Researcher: The target is ThiS from Alteromonadaceae, a sulfur carrier protein. The binder is a nanobody, and both chains are numbered sequentially.

Target sequence: MINIEFNGQAQSLDAELNIEQLLALHQQAPEGIAVVLNGNIVTRSEWASTKLADQAKVRVFRAIAGG

Starting nanobody: QVQLQESGGGLVQAGGSLRLSCAASGRIFGIDHMGWFRQAPGKEREFVAAIRWSDGSPNYADSVKGRFTISRDNAKNTVYLQMNSLKPEDTAVYYCAALYADSEDTLDLYWGQGTQVTVSS

Predicted structure:
């Protein structure tokens, strides 16, 4: 079990979750987003291979329609 | 409203160089990251390079490290991508991306219209 931040909110997770699984847990469609892990953008092709460590900080930026 | 003005794409032979630029306007504060993604036909859009605005730190995808250099003009909210030693696999539409944060839960992403980069063998 690890403790992370998702968009500034604390969350406890089972070990072995990756970014792709975290996004699915939060119902985040993969289109139109950018993911920042600990201050670095992680490309979509690496989400499934990027496991979350304890104290990870994940921020999801979502495209704004029309703006 | 944020608008991203991209330039610098084109056709180049393998081994050649191109320089892209992108200027953000309409929103002065809150840039978290600014940089570039690319998308080849039939593939997902992938990260290329970005600058973290808080400290100016560059961040690169492994596939471009050592060949591409990102830089910024902080006063103009502009990023530049110097692409050297170009390969046919770098062929893609390159999209400027600006990541804005007002708070931890107000996290906005803006895309440019894209500029085509074609690298011939």
């Amino acid at each position: 079990m690890i403790n992370i931040e998702f968009n500034g909110q604390a969350q406890s997770l089972d070990a072995e979750l990756n970014i792709e699984q975290l996004l699915a847990l939060h119902q985040q469609a993969p289109e139109g987003i950018a993911v920042v892990l600990n201050g670095n953008i992680v490309t979509r092709s690496e989400w499934a291979s990027t496991k979350l460590a304890d104290q990870a900080k994940v921020r999801v930026f979502r495209a704004i329609a029309g703006g | 409203q944020v608008q991203l003005q991209e330039s610098g794409g084109g056709l180049v032979q393998a081994g050649g160089s191109l320089r892209l630029s992108c200027a953000a306007s309409g929103r002065i504060f809150g840039i978290d990251h600014m940089g570039w993604f690319r998308q080849a036909p039939g593939k997902e859009r992938e990260f290329v390079a970005a600058i973290r605005w808080s400290d100016g730190s560059p961040n690169y995808a492994d596939s471009v490290k050592g060949r591409f250099t990102i830089s910024r003009d902080n006063a103009k909210n502009t990023v530049y991508l110097q692409m050297n030693s170009l390969k046919p696999e770098d062929t893609a539409v390159y999209y400027c991306a600006a990541l804005y944060a007002d708070s931890e839960d107000t996290l906005d992403l803006y895309w440019g219209q894209g500029t085509q980069v074609t690298v011939s063998s």

Where does it sit?

Modeller: Across target strands bearing Ala34, Val36, Arg59 and Phe61, and nearby loops bearing Ile41 and Ile64. All three CDRs and some framework residues take part. The structures are computer models, so every binding outcome is a prediction rather than a measurement.

Researcher: Say we engineer N59S, D105Y and Y110F into the binder. Gain, loss or no real change?

Modeller: A predicted loss. In CDR2, Asn59 rests against target Asn40, which the shorter serine no longer reaches. In CDR3, Tyr105 picks up target Gly8 as Glu104 lets it go, and Phe110 keeps tyrosine's contact with target Ile64. No single mutation can be blamed.

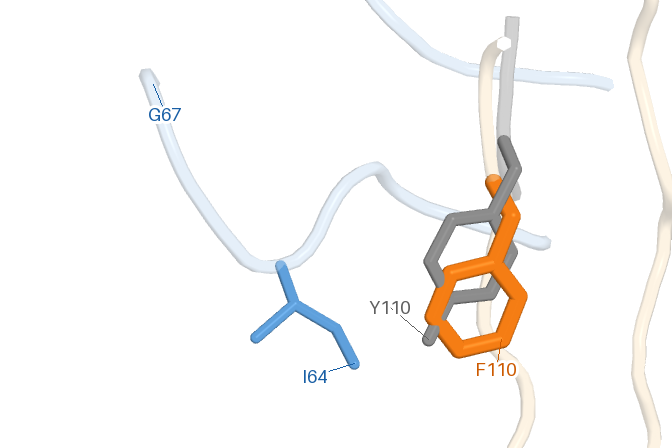
Y110F beside target Ile64 and Gly67, with the old side chain gray, the new one orange and target residues blue. Throughout, dashed lines are the polar contacts of just the one model drawn; the text follows the consensus of the predictions, so the two can differ.

Researcher: Would D108V make the binder better?

Modeller: Probably, yes, according to the prediction. Both side chains lie against target Ile64, and valine plausibly suits that hydrophobic neighbour better than a carboxylate does. That apparently outweighs Ile64 losing its backbone hydrogen bond with binder Leu109 and its packing with Tyr110. This mutant becomes the current lead.

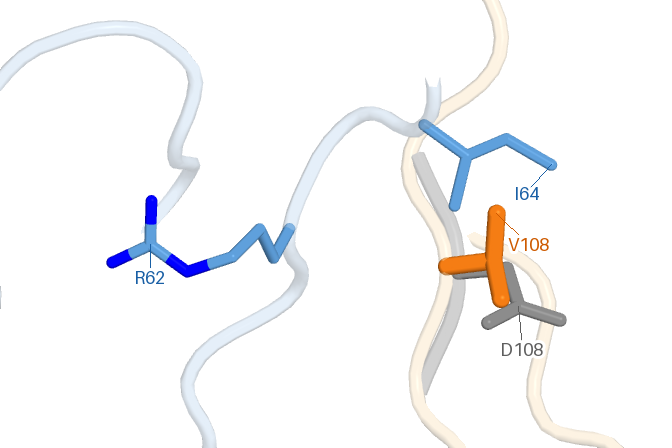
D108V with target Arg62 and Ile64.

Researcher: What's R52S likely to do to binding?

Modeller: Likely diminish it, in the model. CDR2's Arg52 hydrogen-bonds to the backbone of target Gly39, and serine seems too short to substitute. A new contact between binder Ala50 and target Ile41 doesn't compensate.

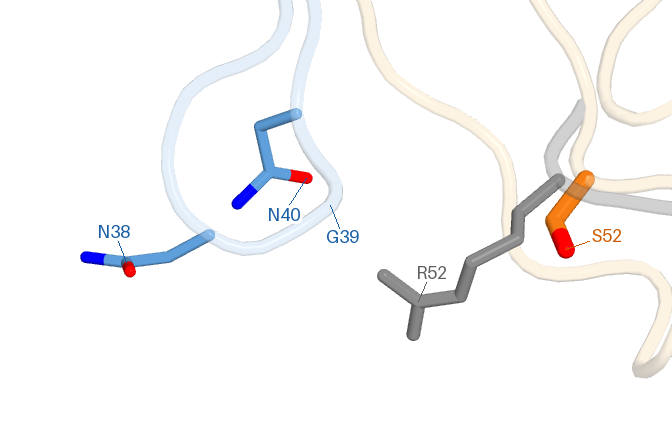
R52S with target Asn38, Gly39 and Asn40.

Researcher: Categorise H33P with A101Y and E104D: affinity-enhancing, affinity-reducing or affinity-neutral.

Modeller: Strongly affinity-reducing, as predicted, with no reliable placement of the binder. In the current lead, CDR1's His33 covers target Val36 and Ile41 and hydrogen-bonds to the Gly39 backbone, a bond proline cannot donate. Binder Ala101 grazes target Arg59 and Phe61, and Glu104 forms a salt bridge with that arginine. Any of the mutations could be responsible.

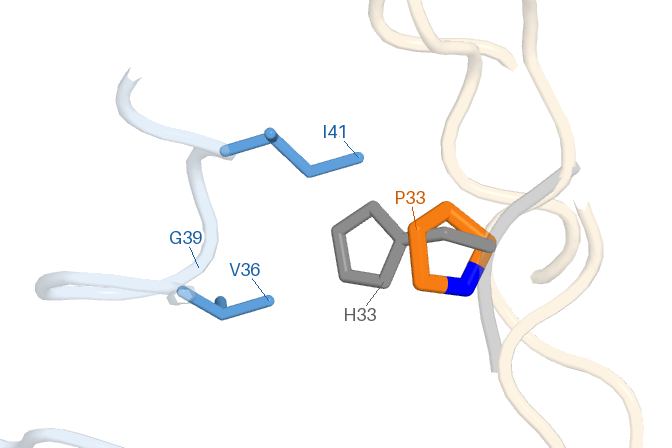
H33P overlaid on the earlier pose, with target Val36, Gly39 and Ile41.

Researcher: Which direction does binding move with N59Q, V108I and L109E?

Modeller: Sharply downward, the model predicts. CDR3's Leu109 packs against target Ile33, Ala34, Phe61, Arg62 and Ala63, and pairs backbones with Arg62. Glutamate loses that pairing and the Ile33, Ala34 and Ala63 contacts, perhaps because charge is unwelcome there. Binder Ile108 leaves target Ile64, while Gln59 keeps asparagine's hydrogen bond to the target Ile41 backbone.

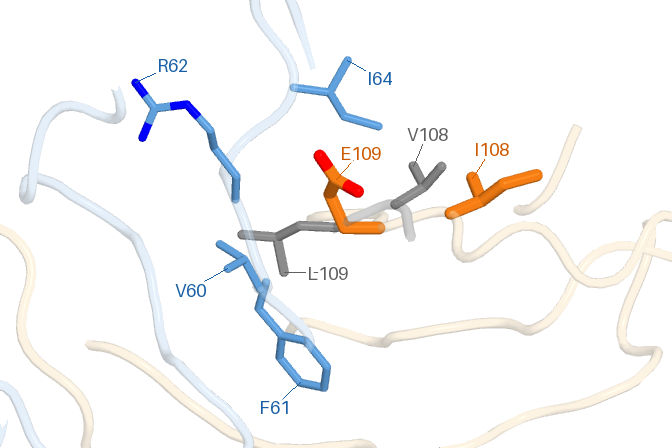
L109E and V108I with target Val60, Phe61, Arg62 and Ile64, the old binder overlaid on the new pose.

Researcher: If L99G and L109F go in, is the complex more or less stable?

Modeller: Predicted to be much less stable, and the pose becomes uncertain. CDR3's Leu99 covers target Ala34, Ile41 and Phe61. Glycine removes that hydrophobic side chain, while phenylalanine may crowd the neighbouring Leu109 site. Their effects can't be separated.

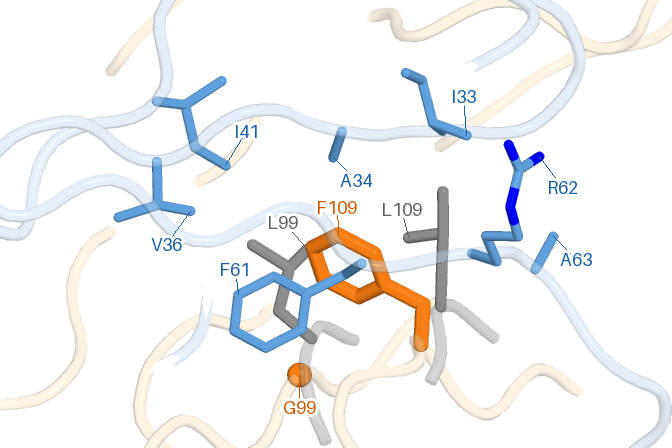
L109F and L99G with target Ile33, Ala34, Val36, Ile41, Phe61, Arg62 and Ala63.

Researcher: Say we introduce L107R. Gain, loss or no real change?

Modeller: No real change is predicted. Like leucine, this CDR3 arginine lies along target Asn7, Val60 and Phe61 and pairs backbones with Arg62. It adds hydrogen bonds to Asn7 and the Val60 backbone but stops touching target Arg59, perhaps an even trade. The current lead keeps leucine.

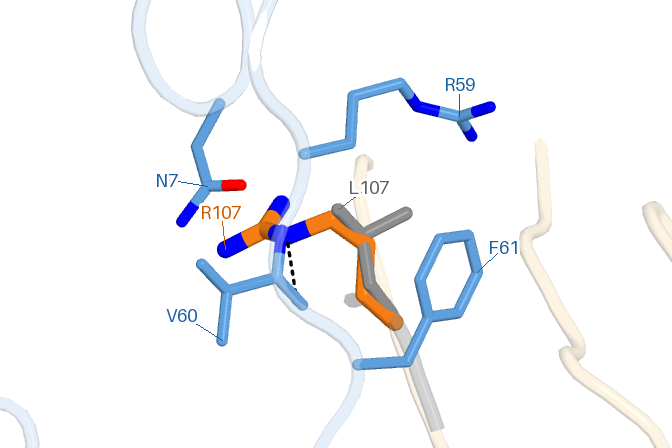
L107R with target Asn7, Arg59, Val60 and Phe61.

Researcher: Would D32I with L109Q make the binder better?

Modeller: Probably not; the prediction looks far worse and settles on no convincing complex. CDR1's Asp32 touches target Phe61 and forms a salt bridge with Arg59, which isoleucine cannot do. Glutamine also puts a polar group in Leu109's largely nonpolar seat. Either could hurt.

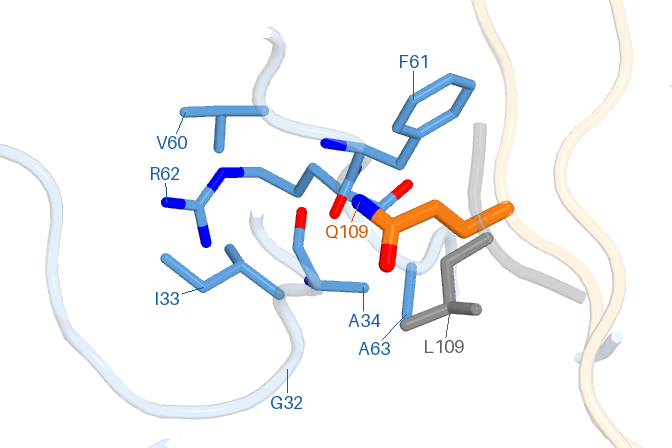
L109Q overlaid on the earlier pose, with target Gly32, Ile33, Ala34, Val60, Phe61, Arg62 and Ala63.

Researcher: What are D32E and L99F likely to do?

Modeller: Likely diminish the predicted binding. Binder Glu32 keeps the bridge to target Arg59 but leaves Phe61. Phe99 retains leucine's partners and adds target Val36, yet the binder framework loses packing with target Arg44 and a hydrogen bond to Thr43. The larger residues may shift the binder's seating.

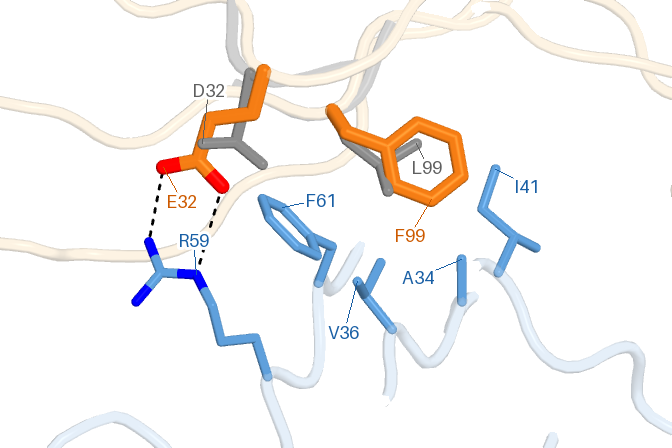
L99F and D32E with target Ala34, Val36, Ile41, Arg59 and Phe61.

Researcher: Categorise N59D with L99I.

Modeller: Heavily affinity-reducing in the prediction, with no trustworthy pose. Aspartate lacks the amide NH that binder Asn59 may use to bond to the target Ile41 backbone. Isoleucine branches earlier than Leu99 and may fit the hydrophobic patch less well. Both explanations are inferences.

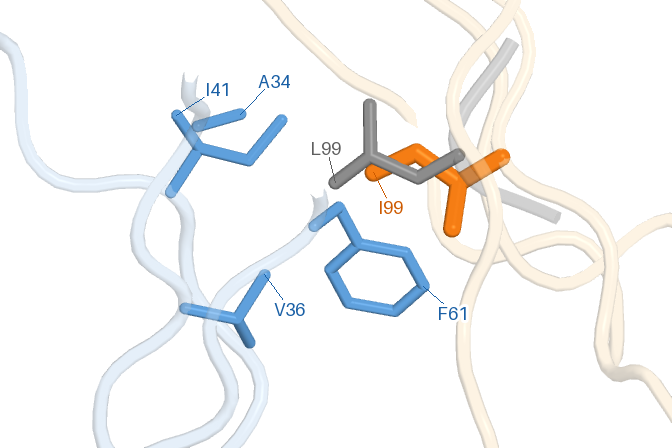
L99I overlaid on the earlier pose, with target Ala34, Val36, Ile41 and Phe61.

Researcher: Which way does binding move with N59Q and L107R?

Modeller: Upward, in the model. Binder Gln59 keeps the target Asn40 contact and the Ile41 backbone bond, and now also packs against Ile41. Arg107 bonds to target Asn7 and Val60 as before, and binder Asp62 no longer sits near the like-charged target Glu46. L107R alone looks neutral, which points to glutamine or the combination. Both mutations enter the current lead.

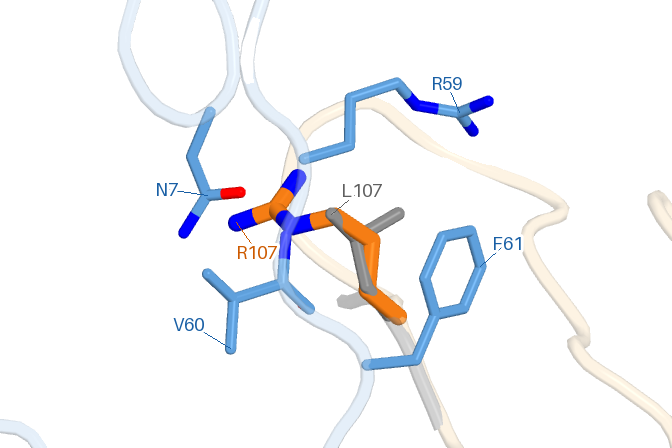
L107R with target Asn7, Arg59, Val60 and Phe61.

Researcher: With A50K and Y110F, is the complex more or less stable?

Modeller: Much less stable, by prediction, and the binder finds no clear position. CDR2's Ala50 just brushes target Ile41, so a long, charged lysine may have no room. Binder Tyr110 only skims target Ile64, making its lost hydroxyl a weaker suspect, though neither mutation is isolated.

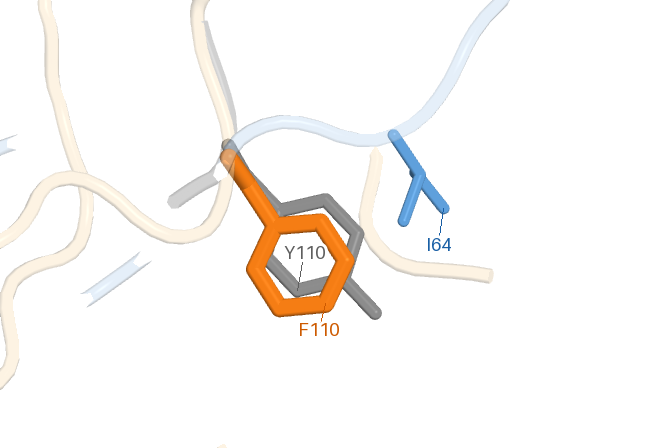
Y110F overlaid on the earlier pose, with target Ile64.

Researcher: Say we put in L99R. Gain, loss or no real change?

Modeller: A large predicted loss from this mutation alone, leaving no dependable pose. Arginine would bring a charge onto target Ala34, Ile41 and Phe61, where leucine offers a hydrophobic match. Burying that charge is probably costly.

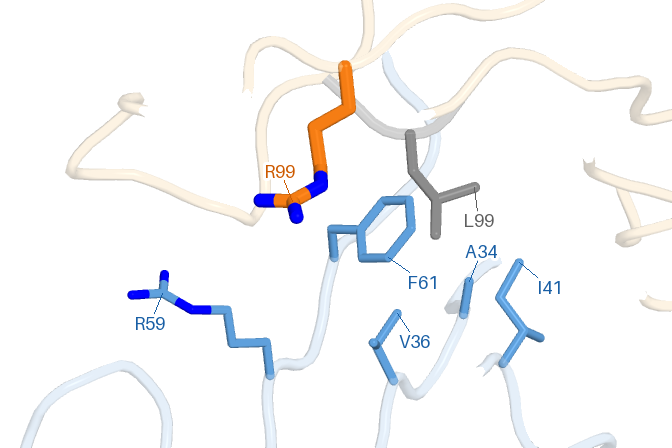
L99R with target Ala34, Val36, Ile41, Arg59 and Phe61.

Researcher: Would R52S, R107Y and Y110S make the binder better?

Modeller: Probably not; the modelled binding looks worse. Ser52 again drops the bond to target Gly39. Tyr107 keeps the backbone pairing with target Arg62 but loses arginine's bonds to Asn7 and Val60, and Ser110 misses target Ile64. Binder Glu44 also loses its salt bridge with target Arg44. R52S is unfavourable alone, so it may explain part of this.

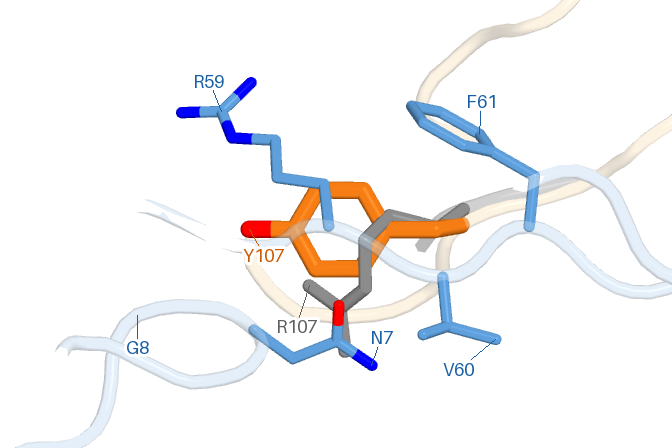
R107Y with target Asn7, Gly8, Arg59, Val60 and Phe61.

Researcher: What's I28L likely to do?

Modeller: Likely nothing, the model suggests. Neither side chain at this CDR1 position makes lasting contact with the target. The current lead is unchanged.

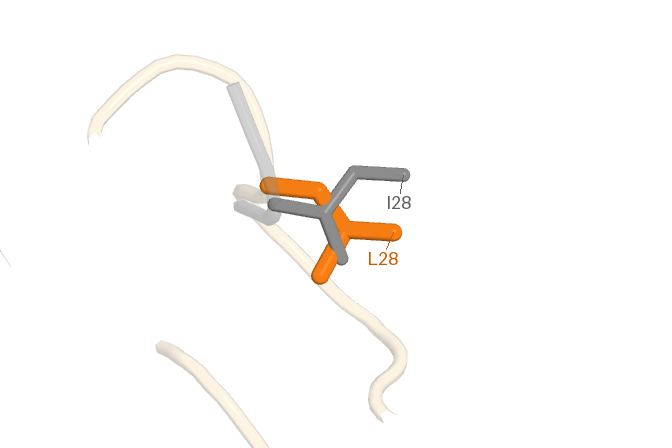
I28L, with no target residue close enough to draw.

Researcher: Categorise I28L together with F29S and A101Q.

Modeller: Predicted affinity-enhancing. Binder positions 28 and 29 stay off the target. In CDR3, Gln101 keeps alanine's contact with target Phe61 and adds a hydrogen bond to Arg59, which binder Arg107 now packs against too. That bond is a plausible cause, though F29S could act indirectly. The current lead takes all three.

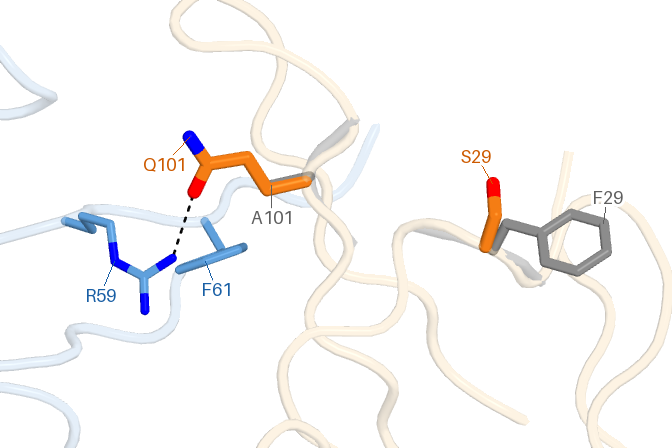
A101Q and F29S with target Arg59 and Phe61.

Researcher: Which direction does binding move with D32W and Q59V?

Modeller: Steeply downward in the prediction, with the docking unresolved. Tryptophan cannot replace Asp32's salt bridge to target Arg59, and valine's side chain cannot supply Gln59's hydrogen bond to the target Ile41 backbone. Either loss might matter.

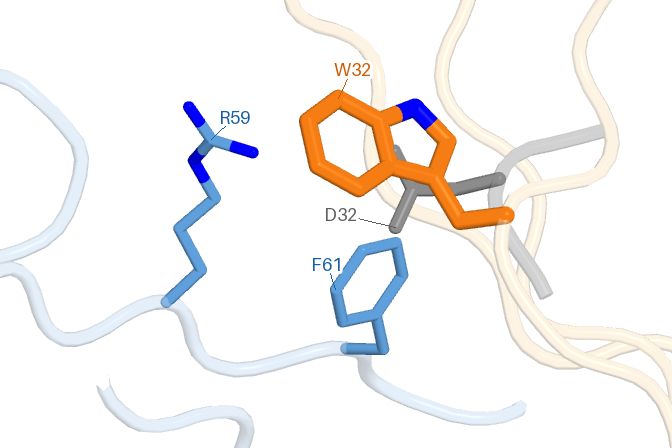
D32W with target Arg59 and Phe61.

Researcher: If D32E, R52A and L109Y go in, is the complex more or less stable?

Modeller: Far less stable, as modelled. Glu32 keeps aspartate's partners, and Tyr109 actually extends leucine's contacts to target Gly32, Ala63 and the Ile64 backbone. But Ala52 loses target Gly39, binder Gln101 leaves target Phe61, and binder Phe47 loses its bond to target Thr43. Extra contact at one position doesn't ensure a better fit overall.

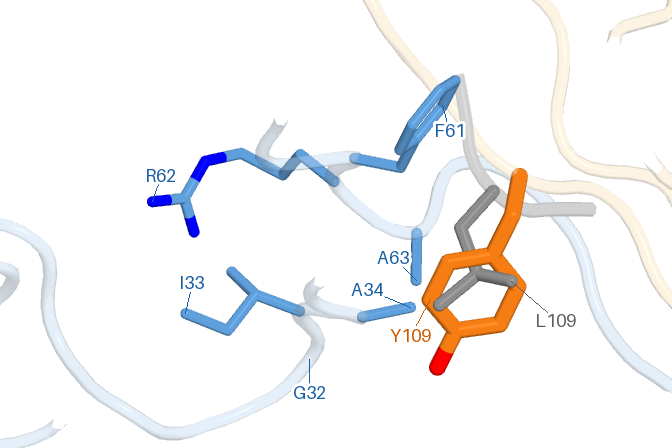
L109Y with target Gly32, Ile33, Ala34, Phe61, Arg62 and Ala63.

Researcher: Say we engineer in D32E and Q101Y. Gain, loss or no real change?

Modeller: A predicted loss. Glu32 preserves the salt bridge, but Tyr101 only grazes target Arg59 and Phe61, without glutamine's hydrogen bond. Binder Arg107 stops packing against target Arg59 while staying near its like charge. The missing bond may matter, though D32E could contribute.

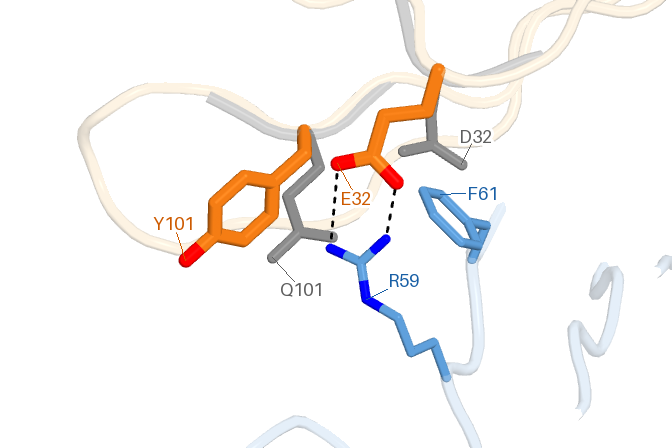
D32E and Q101Y with target Arg59 and Phe61.

Researcher: Which design comes out best overall?

Modeller: The current lead, carrying I28L, F29S, N59Q, A101Q, L107R and D108V. It is predicted to bind far better than the starting nanobody, with a confidently modelled interface.

Final sequence: QVQLQESGGGLVQAGGSLRLSCAASGRLSGIDHMGWFRQAPGKEREFVAAIRWSDGSPQYADSVKGRFTISRDNAKNTVYLQMNSLKPEDTAVYYCAALYQDSEDTRVLYWGQGTQVTVSS

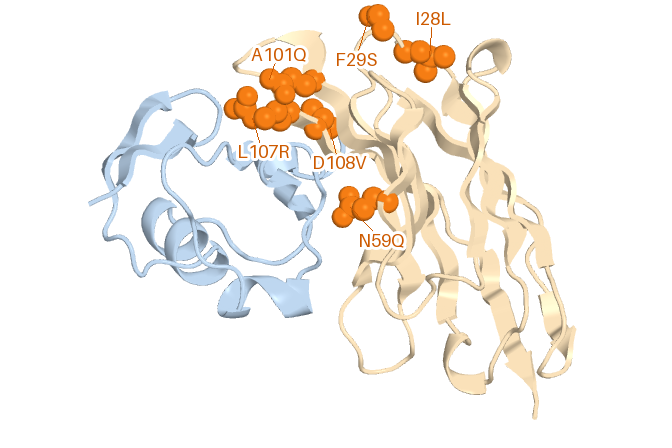
The final complex, with the target pale blue, the binder pale orange and side chains that differ from the start as orange spheres.

Researcher: So what does this target want from a binder?

Modeller: The predictions favour hydrophobic cover with well-placed polar partners around it. Binder Leu99 and Leu109 cover the patch formed by target Ile33, Ala34, Ile41 and Phe61, and Val108 suits target Ile64. Binder positions 107 and 109 pair backbones with target Arg62, and 107 accepts leucine or arginine.

Target Arg59 is best met by aspartate at binder position 32 and glutamine at 101. The target's Gly39 and Ile41 backbones take hydrogen bonds from binder His33, Arg52 and Gln59, while framework Glu44 and Phe47 hold target Arg44 and Thr43.

The clearest things to avoid are arginine at binder position 99 and serine at 52. Every mutant that replaces Asp32, Leu99 or Leu109 is predicted to bind worse, even with similar side chains, though nearly all those mutations come in combinations, so their individual costs remain uncertain.